# Reading the interface of a minibinder against a CBS domain protein

The starting design was a 67-residue, three-helix minibinder, and its target was a CBS domain-containing protein from Bacillales.

Target sequence: MKSVKDIMTSDVSVCRTDDCLSDAASLMKQKNIGAVPVCDTQGNLMGMVTDRDLVIRGYADKRPDSAPLQQVMSDHLFHCTPECSLEEASRIMAEHQVRRLPVVENGQLMGIISLGDLSTEEMSDEAAGEALQDISERPELH

Starting binder sequence: SAAADEFVDRAMEAVRAKRAAHGGRLDRDQLAQLVVEFMAMKRELGLSEDEYREVYRRLRARVRAEQ

Folding the sequences together gives this model.
Amino acid sequence: MKSVKDIMTSDVSVCRTDDCLSDAASLMKQKNIGAVPVCDTQGNLMGMVTDRDLVIRGYADKRPDSAPLQQVMSDHLFHCTPECSLEEASRIMAEHQVRRLPVVENGQLMGIISLGDLSTEEMSDEAAGEALQDISERPELH
Amino acid sequence: SAAADEFVDRAMEAVRAKRAAHGGRLDRDQLAQLVVEFMAMKRELGLSEDEYREVYRRLRARVRAEQ
Repeated sequence: MKSVKDIMTSDVSVCRTDDCLSDAASLMKQKNIGAVPVCDTQGNLMGMVTDRDLVIRGYADKRPDSAPLQQVMSDHLFHCTPECSLEEASRIMAEHQVRRLPVVENGQLMGIISLGDLSTEEMSDEAAGEALQDISERPELH
Repeated sequence: SAAADEFVDRAMEAVRAKRAAHGGRLDRDQLAQLVVEFMAMKRELGLSEDEYREVYRRLRARVRAEQ
């Protein structure tokens, strides 16, 4: 039985708590991602920052781009453990409408799992793959 | 089983809603959202792995029948 640790991305690009808004924005652009974990120097997960956070809490509140990420990041973290089942990770992501879920053990960031990771794994099963392919296609005319 | 029947009905409703919102064809991201919903529902309804595989076969049949 697969768990989150088996499919997660373990080489995760992160920001630090004293990085600024522009550091997060640059990383998001460079990696083409919309959410970045924020860690301390020891790898403990302190929060998440999204491109929406940068716009709504940063730009709209007129914060300078040199402001620290702590001013805009979310500290209400939804996360799972490396041993978490794929179904439980999916429940957390669906319930809280998050697209990337940090994987945490003893406070430390171990990886991140995305909607894409979960769907790719699910589609590898023959029954699921065939159904999902048909679902994604436009209905045929008769 | 009653859980499998409920899964298929709810999954078809989700498919119809997603298709209606996006013109019938789903891109990779929209499909991933459905997949995550289905996995969450598997857990909610307590489907076994064999039941889960079977509901996908039933879902495929329903999707093809409604075209």

The binder's second helix laid Leu31, Ala32, Val35, Val36 and Met39 against a largely nonpolar surface that included the target's Leu86, Leu115, Leu118 and Leu132. Its third helix ran along target residues 122 to 135, while Arg19 of its first helix hydrogen-bonded to the target backbone just beyond. Salt bridges lined the edges.

All structures and binding outcomes here were computed, and none was measured. Each design added mutations to the parent sequence, meaning the best binder up to that point, and was compared with it.

## Design 1: Positions 33 and 37

By the model's reckoning, the variant with Gln33 to Glu and Glu37 to Gln was a stronger binder than the parent sequence. Gln33 had only grazed the target's Arg99 and Leu115, whereas Glu33 formed a salt bridge with that arginine, taking over from the binder's Asp29. Position 37 made no lasting contact either way. The new bridge was a plausible cause, though untested alone. Both mutations were carried forward.

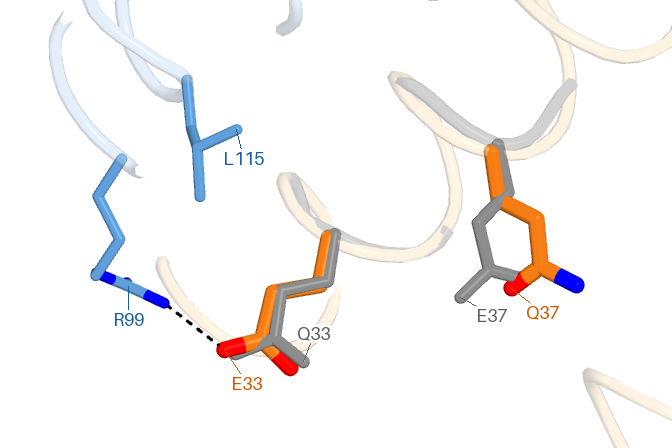
Gln33 to Glu and Glu37 to Gln with target Arg99 and Leu115, showing old side chains in gray, new ones in orange and target residues in blue. The close-ups each come from a single predicted structure, whose polar contacts are dashed; the discussion ignores those that don't recur across predictions.

## Design 2: Position 56

With Tyr56 to Thr, predicted binding weakened sharply. The tyrosine, on the third helix, had hydrogen-bonded to the target's Glu122 and rested against its Ala127, Ala128, Ala131 and Leu132. Threonine was probably too short to cover that patch, and the binder could no longer be placed reliably.

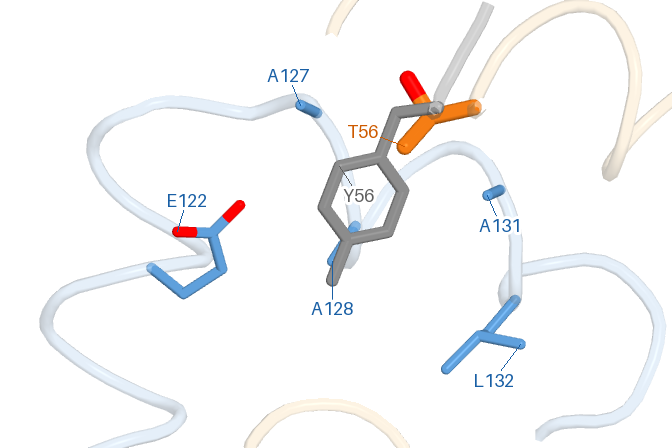
Tyr56 to Thr with target Glu122, Ala127, Ala128, Ala131 and Leu132.

## Design 3: Positions 2 and 43

The pairing of Ala2 to Arg and Arg43 to Tyr was computed to be favorable for binding. Position 2 stayed clear of the target. Arg43 had formed a salt bridge with the target's Glu88 but sat close to its positively charged Arg91. Tyr43 still lay against target Glu87, Glu88 and Arg91, so shedding the repulsion may have outweighed losing the bridge. Both mutations entered the parent sequence.

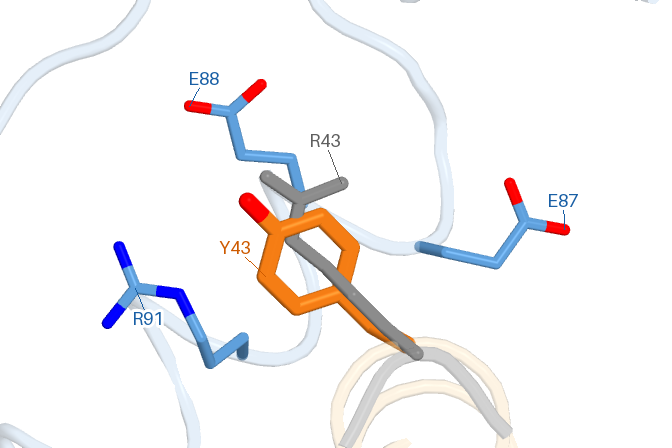
Arg43 to Tyr with target Glu87, Glu88 and Arg91.

## Design 4: Positions 24 and 43

Against the target, the variant with Gly24 to Leu and Tyr43 to Arg was predicted to perform worse than the parent sequence. Arg43 regained both its bridge to target Glu88 and its like-charged neighbor, Arg91. In the loop, Leu24 reached the target's Arg138, while the binder's Arg19 lost its hold on target Glu137 and Pro139. This fitted a preference for tyrosine at 43, but the loop mutation could also have been responsible.

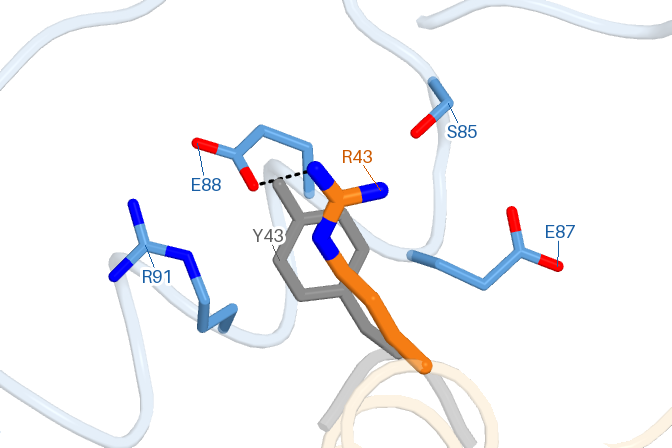
Tyr43 to Arg with target Glu87, Glu88 and Arg91.

## Design 5: Position 25

With Arg25 to Val in place, modelled binding was about the same as for the parent sequence. Either side chain in this loop leaned on the target's Arg138, suggesting that the contact needed neither length nor charge. The parent sequence kept its arginine.

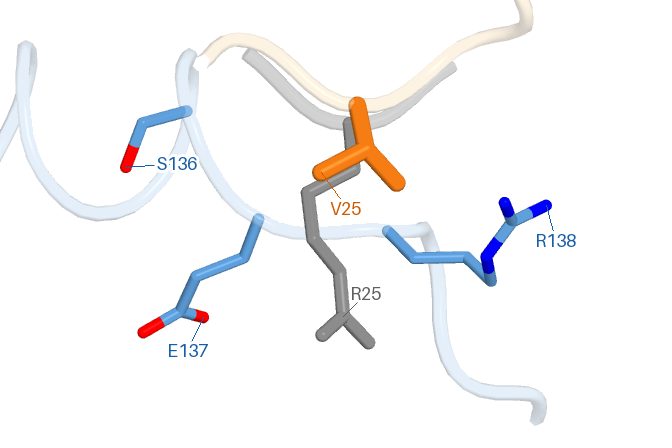
Arg25 to Val with target Ser136, Glu137 and Arg138.

## Design 6: Positions 26 and 66

The model judged the variant with Leu26 to Ile and Glu66 to Lys as good a binder as the parent sequence. Leu26 had touched the target's Ser136 and shared a backbone hydrogen bond with it. Ile26 only brushed that residue, and Lys66 scarcely reached the target's tail. The lost bond carried no evident cost in this pairing, and neither mutation was kept.

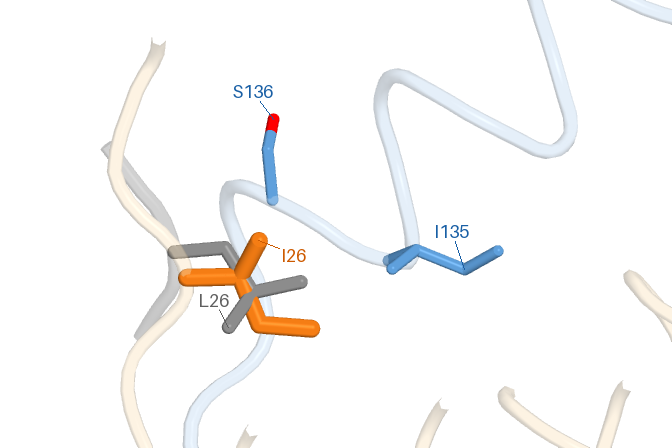
Leu26 to Ile with target Ile135 and Ser136.

## Design 7: Position 29

With Asp29 to Ile, computed binding weakened. Both residues made only glancing contact with the target's Arg99, so the contacts did not explain the drop. A negative charge near that arginine may have helped even without a salt bridge.

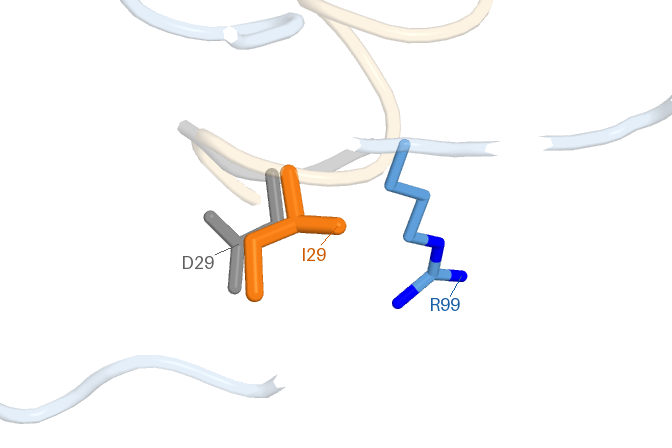
Asp29 to Ile with target Arg99.

## Design 8: Positions 36 and 64

Together, Val36 to Thr and Arg64 to His were predicted to be unfavorable for binding. Val36 had nestled against the target's Ser90, Leu115 and Leu118. Threonine brought a hydroxyl into this mostly greasy spot and lost Leu118. On the third helix, His64 made a hydrogen bond to target Asp134 where arginine had made a salt bridge. Either change could have been costly.

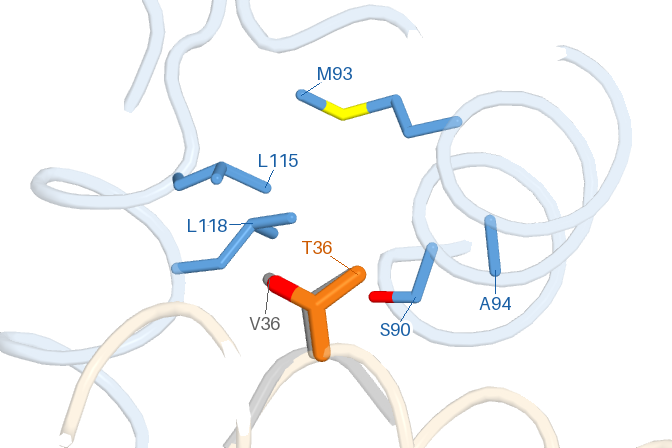
Val36 to Thr with target Ser90, Leu115 and Leu118.

## Design 9: Positions 32 and 40

The variant with Ala32 to Leu and Ala40 to Glu performed far worse than the parent sequence in the prediction. These second-helix alanines had sat against the target's Leu115 and Arg91, respectively. Leu32 instead met target Ser119, Thr120 and Met123, while Glu40 paired with target Arg99, which the binder's Glu33 had released. Such different partners suggested that the larger side chains, one or both, had pushed the binder out of its seat.

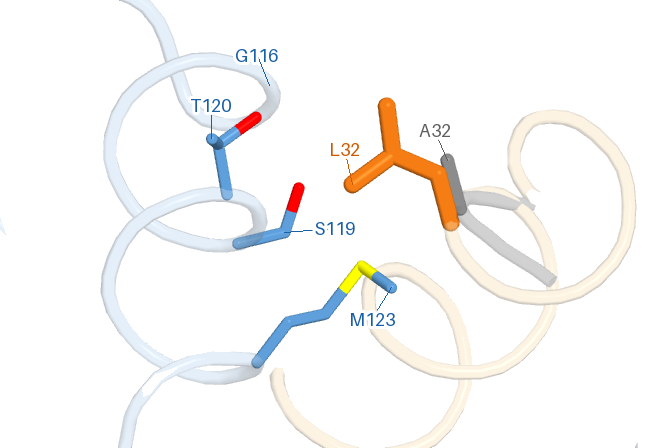
Ala32 to Leu with target Ser119, Thr120 and Met123, the old binder laid onto the new pose.

## Design 10: Position 39

With Met39 to Tyr in place, predicted binding was far weaker than for the parent sequence. The flexible methionine had fitted among the target's Leu86, Leu118 and Glu122. A rigid, bulky ring presumably could not, and the model found no convincing arrangement for the complex.

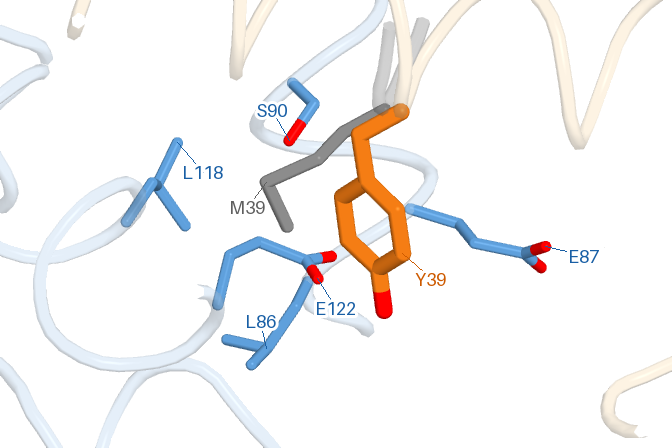
Met39 to Tyr with target Leu86, Leu118 and Glu122.

## Design 11: Positions 56 and 67

By the model's estimate, the variant with Tyr56 to Phe and Gln67 to Tyr was a weaker binder than the parent sequence. Phe56 kept the nonpolar contacts but had no hydroxyl for the target's Glu122. At the binder's end, Tyr67 met target Glu140 in place of Asp134 and Pro139, and the binder's Arg19 changed partners. The missing hydroxyl was therefore only one possible cause.

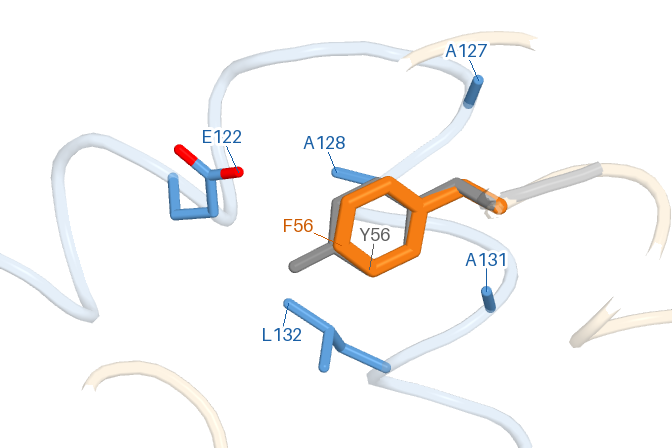
Tyr56 to Phe with target Glu122, Ala127, Ala128, Ala131 and Leu132.

## Design 12: Position 35

With Val35 to His, modelled binding fell steeply. Valine had been tucked against the target's Ser119, Glu122 and Leu132, in the heart of the interface. Histidine was likely too large and polar for that space, and no trustworthy bound structure emerged.

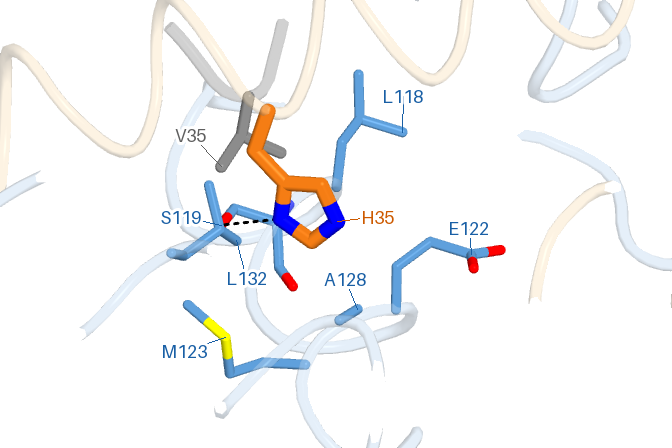
Val35 to His with target Ser119, Glu122 and Leu132.

## Design 13: Position 7

The computed effect of Phe7 to Val was favorable for binding. Neither residue, on the first helix, made steady contact with the target. Elsewhere, the binder's Glu44 gained contact with target Arg91, while its Leu59 and Gln67 lost contacts. These shifts did not clearly explain the gain, which may have come from subtle repacking of the helices. Val7 joined the parent sequence.

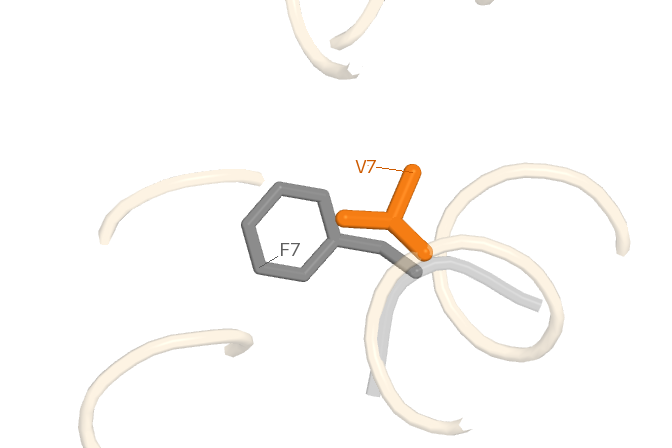
Phe7 to Val, with no target residue close enough to be drawn.

## Design 14: Positions 31 and 60

Against the target, the variant with Leu31 to Val and Arg60 to Gly was predicted to perform on par with the parent sequence. Val31 kept the target's Leu132 and Ser136 but lost its Met123. Gly60 gave up salt bridges to target Glu130 and Asp134. New contacts from the binder's Leu59, Arg64 and Gln67 may have compensated. Neither mutation was retained.

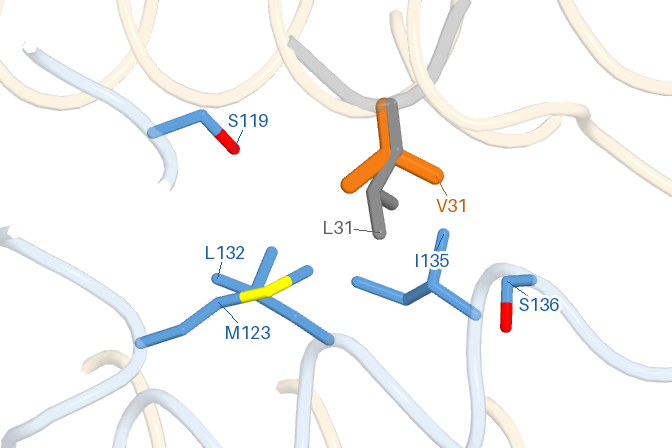
Leu31 to Val with target Met123, Leu132 and Ser136.

## Design 15: Positions 38 and 56

With Phe38 to Arg and Tyr56 to Pro in place, binding was expected to be weaker than for the parent sequence. Phe38 had only skimmed the target, whereas Arg38 formed salt bridges with target Glu122 and Glu126. Pro56 abandoned the tyrosine's patch for target Glu126, and the binder's Arg19 lost its hydrogen bonds to the target backbone. Proline also tends to distort helices, and the new bridges apparently could not offset these changes.

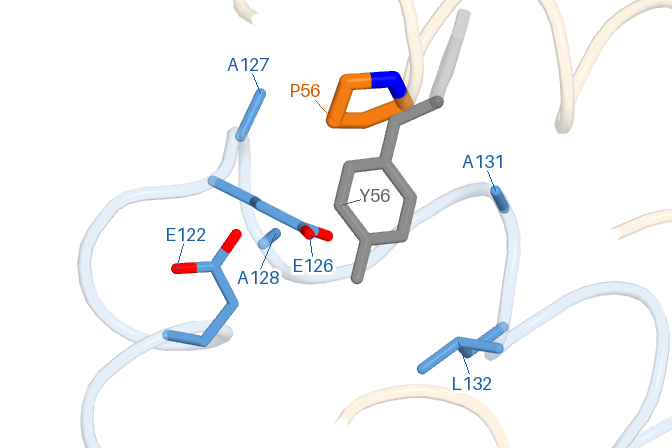
Tyr56 to Pro with target Glu122, Glu126, Ala128 and Leu132.

## Design 16: Position 60

In the model, the Arg60 to Gly variant was a weaker binder than the parent sequence. Arginine had lain across the target's Ala131 and bridged to its Glu130 and Asp134. Glycine hardly reached this acidic patch and is also a poor helix former. Since the same mutation was tolerated in design 14, Val31 may have offset the loss there.

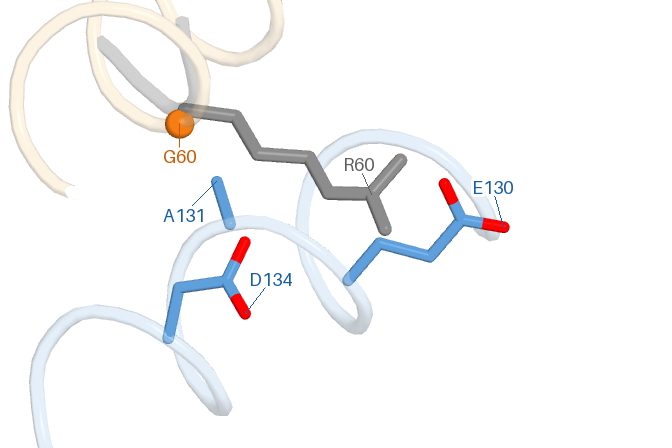
Arg60 to Gly with target Glu130, Ala131 and Asp134.

## Design 17: Positions 25 and 45

With Arg25 to Val and Leu45 to Tyr, predicted binding held steady. Val25 again preserved the contact with target Arg138, and position 45 did not engage the target with either residue. Both sites seemed tolerant, and the parent sequence stayed unchanged.

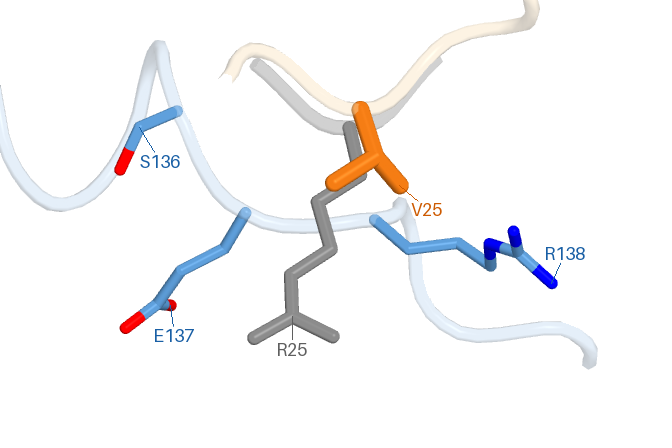
Arg25 to Val with target Ser136, Glu137 and Arg138.

## Design 18: Positions 39 and 56

Combining Met39 to Leu with Tyr56 to Trp was computed to be unfavorable for binding. Trp56 kept the tyrosine's contacts, including a hydrogen bond to target Glu122. Leu39, however, left the target's Leu86, Leu118 and Glu122 for its Glu87 and Ser90. That pointed toward the branched leucine fitting poorly, although the larger ring at 56 could not be excluded.

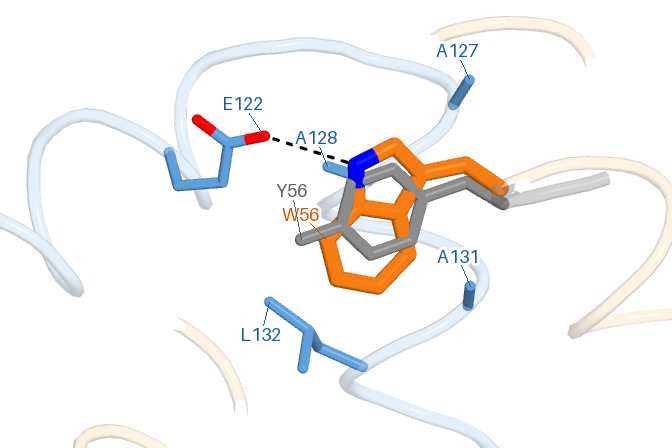
Tyr56 to Trp with target Glu122, Ala127, Ala128, Ala131 and Leu132.

## What the target wants from a binder

The best sequence overall was design 13, carrying Ala2 to Arg, Phe7 to Val, Gln33 to Glu, Glu37 to Gln and Arg43 to Tyr. It was predicted to bind far better than the starting design, with a confidently modelled interface.

Final binder sequence: SRAADEVVDRAMEAVRAKRAAHGGRLDRDQLAELVVQFMAMKYELGLSEDEYREVYRRLRARVRAEQ

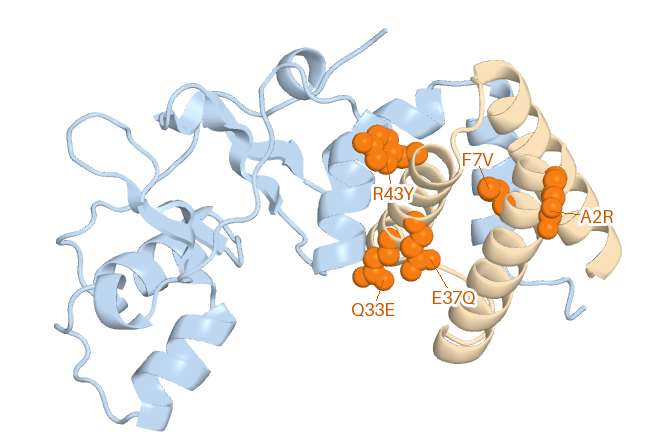
The final complex, with the target in pale blue, the binder in pale orange and side chains that differ from the start as orange spheres.

At the center, the predictions favored a compact nonpolar side chain at binder position 35, flexible methionine at 39, and tyrosine at 56, whose ring covered the target's alanine-rich patch while its hydroxyl reached target Glu122. Paired mutations suggested, less firmly, keeping valine at 36 and alanine at 32 and 40.

At the edges, they favored acidic residues at 29 and 33 near target Arg99, arginine at 60 and perhaps 64 near target Glu130 and Asp134, and probably tyrosine at 43 beside target Arg91. Valine was preferred to phenylalanine at 7, away from the interface, while positions 25 and 45 allowed some freedom.

Above all, the predictions argued against crowding the second helix's contact face with bulky or polar side chains, and against removing the ring at 56.